# Mutating a minibinder against ribosomal protein L25

The target is 50S ribosomal protein L25 from Alphaproteobacteria.

Target sequence: MSEITFNANLREKAGKGAARACRREGRIPAVIYGGKKNAVNISLHPVELEKALDLRDFYKSVITISLNGKSEKVVCKDVQFDPVSDMPIHVDFMRN

Starting binder sequence: SEEERKRLRSEAAKTVREMLKKDLGSDKYLKMSPEELIEFLREFFKEMGKLKGVPRSYLSEREKREFLAYKRVHRFLAKDYYPVLKEIE

In silico complex, binder last:
């Protein structure tokens, strides 16, 4: 299993407008849900995500999300890609 | 189990055939059995692996198109058909 860590930032605003603003800033919007806790909106660095997506075991790996000096273990459940640019545009994580 | 593996190969092949037709522009993939497709993908992934780390400016238009098709098939299999991807890589 690959060792994957993403350095994330908290996003307090949600919705299509906030997600577009996140992408305009050069970041990728994502959500962490499950684990009997409220969903958390975060942003990811594109280079880190693109590198991890090349791993064949990406969807099987337990990923560490570093957020505000704390770590959270998640599994990636989905990645949405732009049909024209093929860039990732949103990521769903579920707490492990 | 071998029956589950056969099912996964057949299911994955349905989507992969269409992806390759769309990205590479050929109907030949639609005619391949799941086993023929896996054999093609083994060679295809081997060849595309040689292009990893090569700057995009060094790639021909054909190589760019092929590499994109490879990335799309790879991530599709990685997400939903990991055992099939392991047979290929």
């Amino acid at each position: 299993m690959s060792e994957i860590t993403f350095n994330a930032n908290l996003r307090e605003k949600a919705g299509k407008g906030a997600a577009r603003a996140c992408r305009r800033e050069g970041r990728i919007p994502a959500v962490i849900y499950g684990g009997k806790k409220n969903a958390v909106n975060i942003s990811l660095h594109p280079v880190e995500l693109e590198k991890a997506l090349d791993l064949r075991d990406f969807y099987k790996s337990v990923i560490t999300i570093s957020l505000n000096g704390k770590s959270e273990k998640v599994v990636c459940k989905d990645v949405q890609f732009d049909p024209v640019s093929d860039m990732p545009i949103h990521v769903d994580f579920m707490r492990n | 189990s071998e029956e589950e593996r056969k099912r996964l190969r057949s299911e994955a092949a349905k989507t992969v055939r269409e992806m390759l037709k769309k990205d590479l522009g050929s109907d030949k993939y639609l005619k391949m059995s799941p086993e023929e497709l896996i054999e093609f993908l083994r060679e295809f992934f081997k060849e595309m692996g040689k292009l990893k780390g090569v700057p995009r400016s060094y790639l021909s238009e054909r190589e760019k198109r092929e590499f994109l098709a490879y990335k799309r098939v790879h991530r599709f299999l990685a997400k939903d058909y990991y055992p099939v991807l392991k047979e290929i890589e």

All structures and changes in binding described here are computed predictions, not laboratory measurements.

1. Tyr58Asp replaces a binder loop residue that has no lasting contact with the target. The variant ranks about level with the starting design, which remains the current lead. Asp58 does not engage the target either, which probably explains why the swap matters so little.

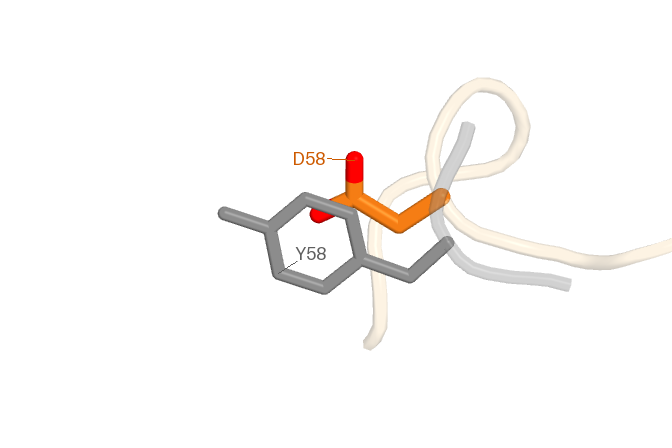
Tyr58Asp, with the old side chain in gray and the new in orange; target residues, blue when shown, are too distant to appear. In every panel, a dashed line is a polar contact in that particular model; the text follows the consensus of the predictions, so the two can differ.

2. Glu43Ser and Asp80Asn remove negative charges from binder helices 3 and 4, at positions without steady target contacts. The variant ranks higher and becomes the current lead. Neither new residue engages the target. Elsewhere, binder Lys86 settles against target Arg56 and binder Ala78 loosens from it, while binder Lys79 loses its packing on target Asp78 but keeps their salt bridge. Less negative charge may suit this aspartate-rich site, but neither mutation can be credited alone.

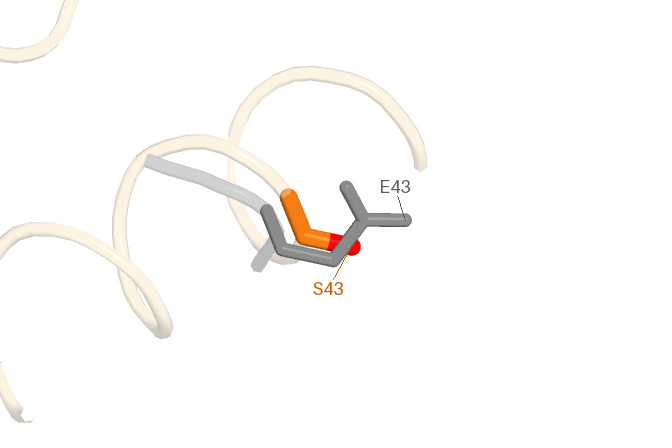
Glu43Ser, with no target residue near enough to draw.

3. Tyr82Glu removes a ring in binder helix 5 that lies against target Arg56, Asp57 and Lys60. The mutation is computed to be unfavorable and is dropped. Glu82 forms a salt bridge with Arg56 but gives up Asp57 and Lys60, and binder His74 picks up contact with target Asp54. The charge pair apparently cannot replace the ring's broad coverage.

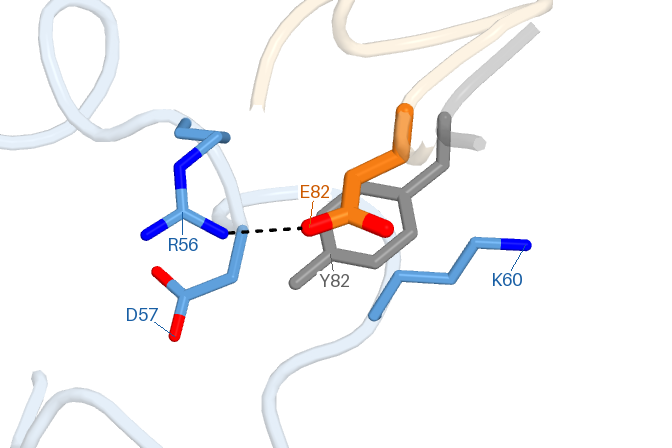
Tyr82Glu beside target Arg56, Asp57 and Lys60.

4. His74Leu and Lys79Tyr both alter binder helix 4, where His74 rests on target Arg56, and Lys79 lies along target Tyr59 and forms a salt bridge with target Asp78. This variant ranks far lower, so the lead stands. It cannot be placed reliably on the target, leaving its contacts unknown. Losing the lysine's charge is one plausible cause.

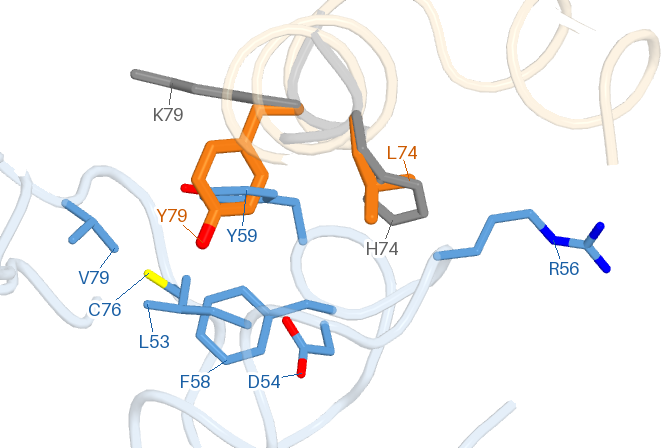
His74Leu and Lys79Tyr overlaid on the lead's pose, near target residues including Asp54, Arg56 and Tyr59.

5. Lys79Tyr now comes with Tyr82Trp, changing both the partner of target Asp78 and the ring that covers target Arg56, Asp57 and Lys60. The pair is computed to be strongly unfavorable and is discarded. No dependable binding arrangement emerges. Lys79Tyr is a suspect because the previous variant shares it, but the bulkier tryptophan may also contribute.

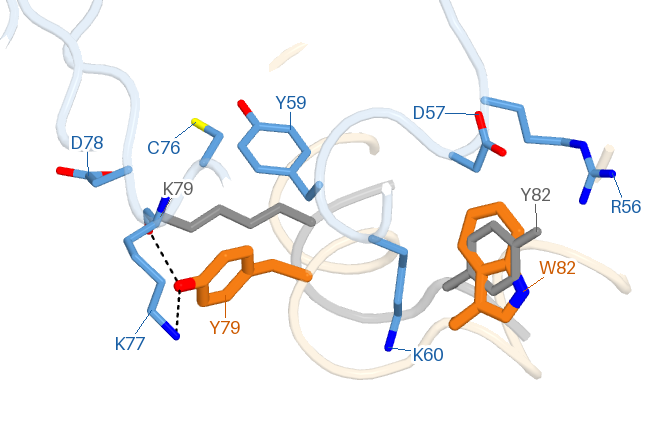
Lys79Tyr and Tyr82Trp with target residues including Arg56, Tyr59, Lys60 and Asp78.

6. Leu68Lys puts a positive charge in binder helix 4, where leucine touches target Asp86. The ranking is essentially unchanged, and the lead keeps Leu68. Lys68 still touches Asp86 and adds a hydrogen bond to the backbone of target Val84. Binder Lys71 pairs with target Asp54, binder Ala78 returns to target Arg56, and binder Glu89 trades its salt bridge with Arg56 for a backbone hydrogen bond. The new polar contacts may only repay the cost of shedding water.

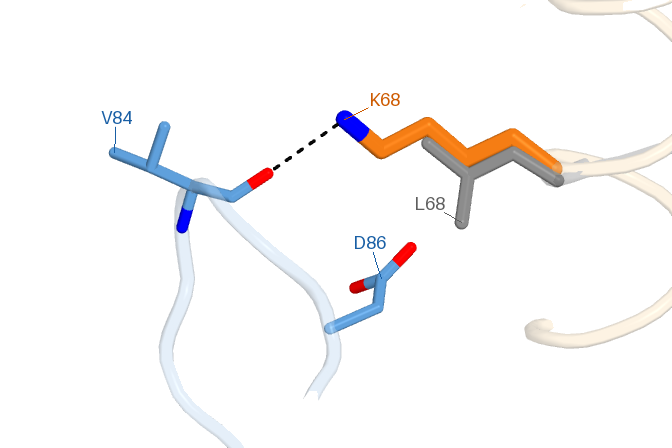
Leu68Lys beside target Val84 and Asp86.

7. Gly53Asp changes a binder loop residue with no regular target partner, and Tyr82Pro removes the ring lying on target Arg56, Asp57 and Lys60. Ranking far lower, the variant is set aside. Its placement is too uncertain to read contacts from. Proline offers little surface and may distort helix 5, though the loop mutation could matter too.

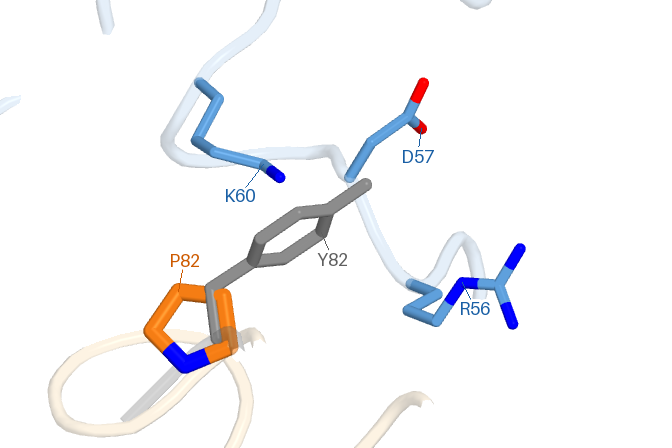
Tyr82Pro with target Arg56, Asp57 and Lys60.

8. Lys79Glu reverses the charge of the binder residue that rests on target Tyr59 and pairs with target Asp78. This single mutation is computed to be highly unfavorable, and Lys79 stays. The prediction settles on no trustworthy complex. Glutamate would probably repel Asp78, and a need for positive charge here also fits both Lys79Tyr variants.

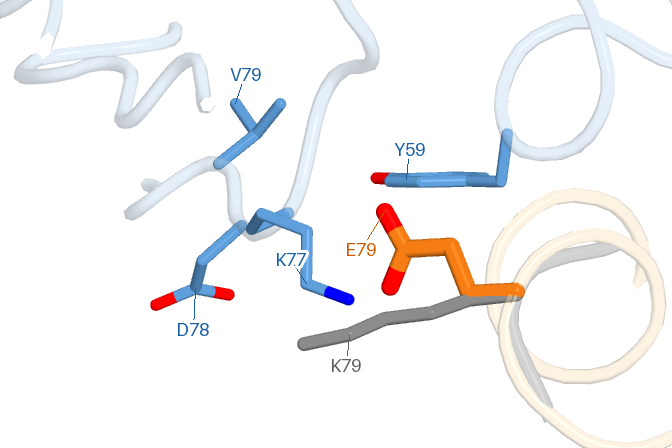
Lys79Glu overlaid on the lead's pose, near target Tyr59, Lys77, Asp78 and Val79.

9. Asp23Glu in binder helix 1 and Pro83Glu in helix 5 change residues that hold no steady contact with the target. Together they rank higher, and both enter the current lead. Neither glutamate engages the target, so contacts do not explain the gain. Removing proline might steady the helix beside binder Tyr82, but that mutation is not tested alone.

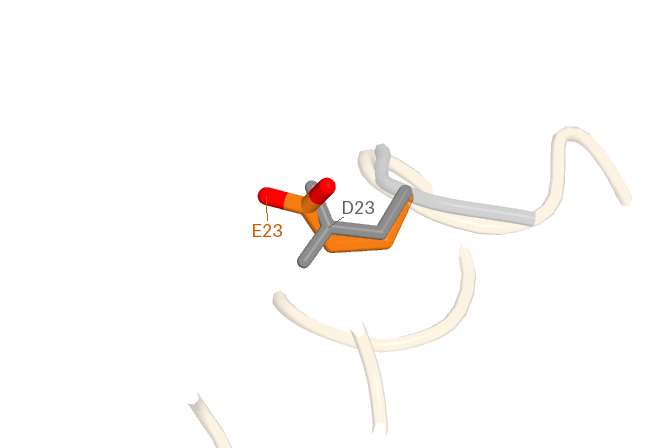
Asp23Glu, with no target residue close enough to show.

10. Arg72Ser and Arg75His replace binder helix 4 arginines that form salt bridges with target Asp86. Arg72 also hydrogen-bonds to the backbone of target Pro83, and Arg75 leans on target Phe81. The variant ranks far below the lead and is not kept. Ser72 loses hold of the target. His75 retains Phe81 and reaches target Leu53, touching it and bonding to its backbone, while binder Lys71 pairs with target Asp54. These gains apparently cannot offset the lost pairing with Asp86.

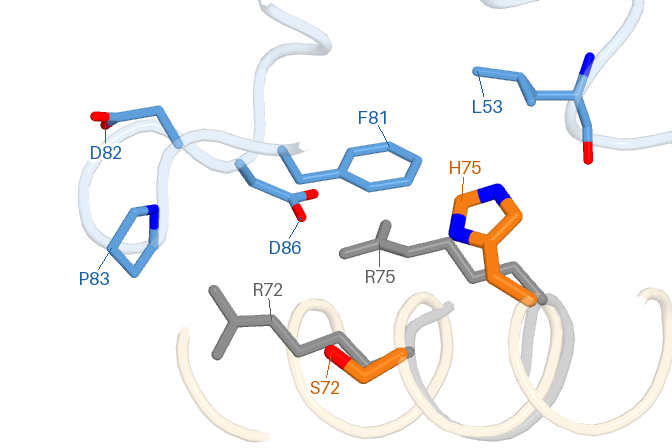
Arg72Ser and Arg75His with target residues including Leu53, Phe81, Pro83 and Asp86.

11. Ala78Ile enlarges a binder helix 4 residue that only grazes target Arg56 and Tyr59, while Lys79Thr removes the lysine contacting target Tyr59 and Asp78. The combination is computed to be strongly unfavorable, leaving the lead as it is. No reliable pose results. Threonine cannot form the salt bridge, and isoleucine may crowd the interface; their effects cannot be separated.

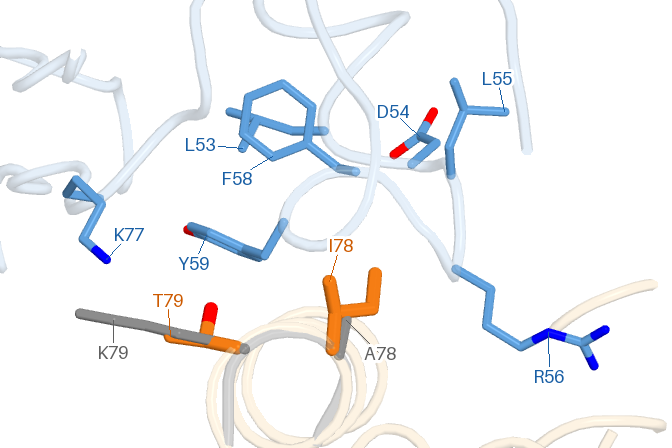
Ala78Ile and Lys79Thr overlaid on the lead's pose, near target residues including Arg56, Tyr59 and Lys77.

12. Arg72Ile changes only the binder arginine that links the target's Pro83 backbone and Asp86. It ranks far lower and is dropped. Ile72 merely brushes Asp86. A hydrocarbon side chain supplies neither charge nor hydrogen bonds, so these polar interactions appear important even with binder Arg75 still present.

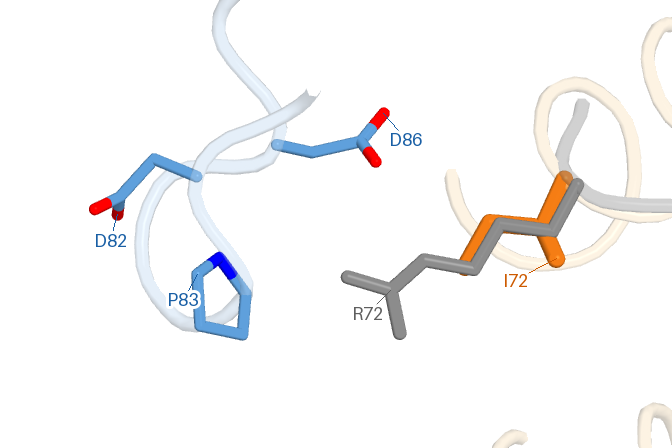
Arg72Ile beside target Asp82, Pro83 and Asp86.

13. Arg75Ile removes the binder arginine contacting target Phe81 and Asp86, and Tyr82Trp enlarges the ring over target Arg56, Asp57 and Lys60. The lead stays in place, as this variant ranks much lower. Its binding geometry is unresolved. Losing the salt bridge to Asp86 is a reasonable explanation, although the tryptophan may also fit poorly.

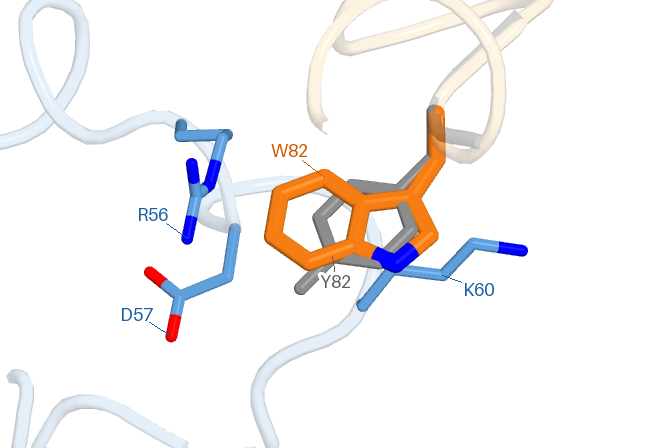
Tyr82Trp overlaid on the lead's pose, near target Arg56, Asp57 and Lys60.

14. His74Arg replaces a binder helix 4 residue that now only skims target Asp54, Leu55 and Arg56. The mutation is computed to be favorable and joins the current lead. Arg74 forms a salt bridge with Asp54 and a hydrogen bond to its backbone, and binder loop residue Lys52 also pairs with Asp54. Arginine's reach and charge probably let it engage a carboxylate that histidine leaves underused.

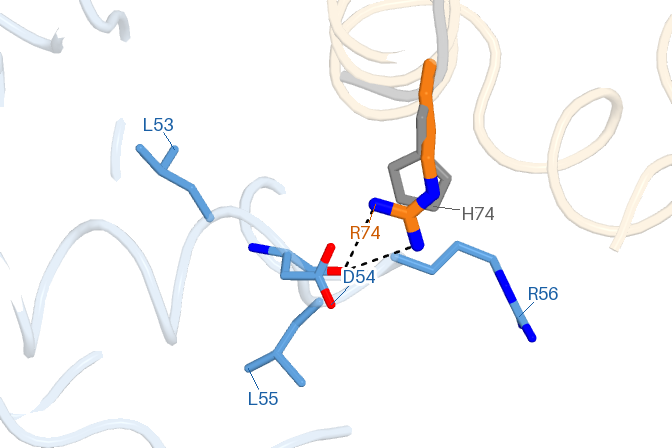
His74Arg beside target Leu53, Asp54, Leu55 and Arg56.

15. Arg75Tyr changes the binder's contact with target Phe81 and Asp86, and Lys79Arg its contact with target Tyr59 and Asp78. The variant ranks far lower and is discarded. Arg79 keeps the lysine's partners and adds a hydrogen bond to the backbone of target Lys77. Tyr75 sits against target Leu53 and Phe81 but has no salt bridge to Asp86. That loss is the likelier cause, though neither mutation is isolated.

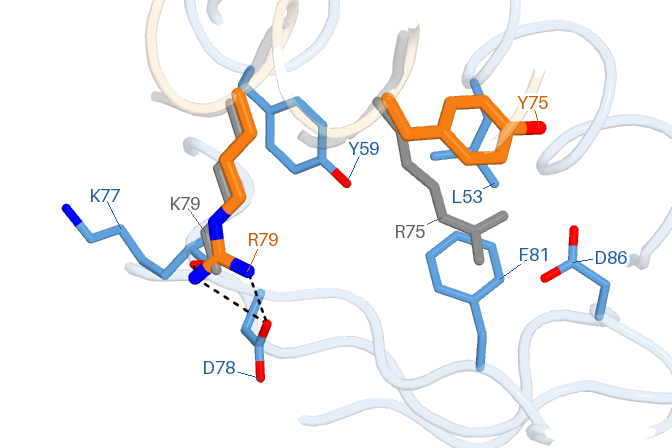
Arg75Tyr and Lys79Arg with target residues including Tyr59, Asp78, Phe81 and Asp86.

16. Lys71Arg changes a binder helix 4 residue now paired with target Asp86, while Tyr82Pro removes the ring on target Arg56, Asp57 and Lys60. Computed to be strongly unfavorable, the pair is not carried forward. Arg71 keeps the salt bridge, bonds to the Asp86 backbone and also pairs with target Glu50, but Pro82 touches only Lys60. Lost packing or helix distortion probably outweighs the added polar contacts.

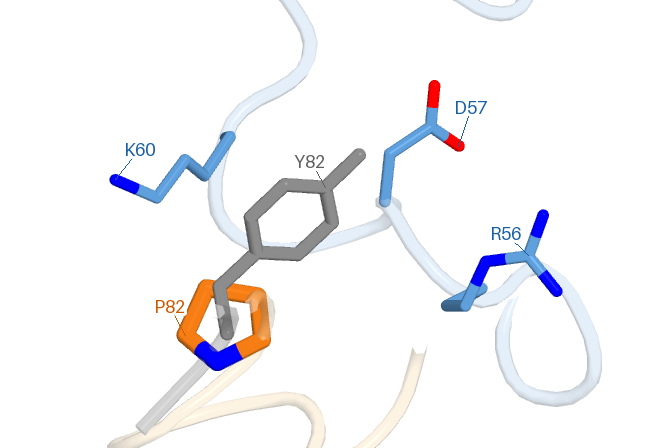
Tyr82Pro beside target Arg56, Asp57 and Lys60.

The best design overall is variant 14, which carries Asp23Glu, Glu43Ser, His74Arg, Asp80Asn and Pro83Glu. It ranks far higher than the starting design, and its interface is predicted with confidence.

Final binder sequence: SEEERKRLRSEAAKTVREMLKKELGSDKYLKMSPEELIEFLRSFFKEMGKLKGVPRSYLSEREKREFLAYKRVRRFLAKNYYEVLKEIE

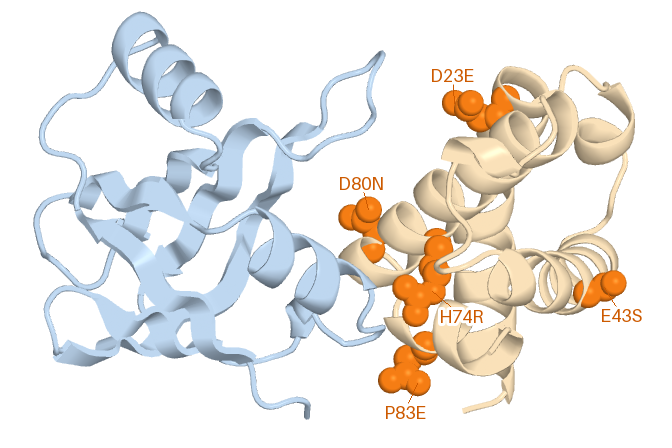
The final complex, with the target pale blue, the binder pale orange and side chains that differ from the start as orange spheres.

Against this target, the predictions favor long, positively charged side chains along binder helix 4, facing the target's aspartates. Binder Lys71, Arg72 and Arg75 converge on target Asp86, with Arg72 also bonding to the target's Pro83 backbone and Arg75 resting on its Phe81. Binder Lys79 pairs with target Asp78 and lies along target Tyr59, while binder Arg74 and loop residue Lys52 engage target Asp54. Single mutations give the clearest support for Arg72, Arg74 and Lys79.

On helix 5, the predictions favor tyrosine at binder position 82, spread across target Arg56, Asp57 and Lys60. Binder Leu85 and Lys86 also lie against Arg56, and binder Glu89 forms a salt bridge with it.

The changes to avoid are neutralizing binder positions 72, 75 or 79, reversing the charge at 79, and replacing Tyr82. Every variant that does so ranks lower, although many carry a second mutation, and new contacts elsewhere rescue none of them.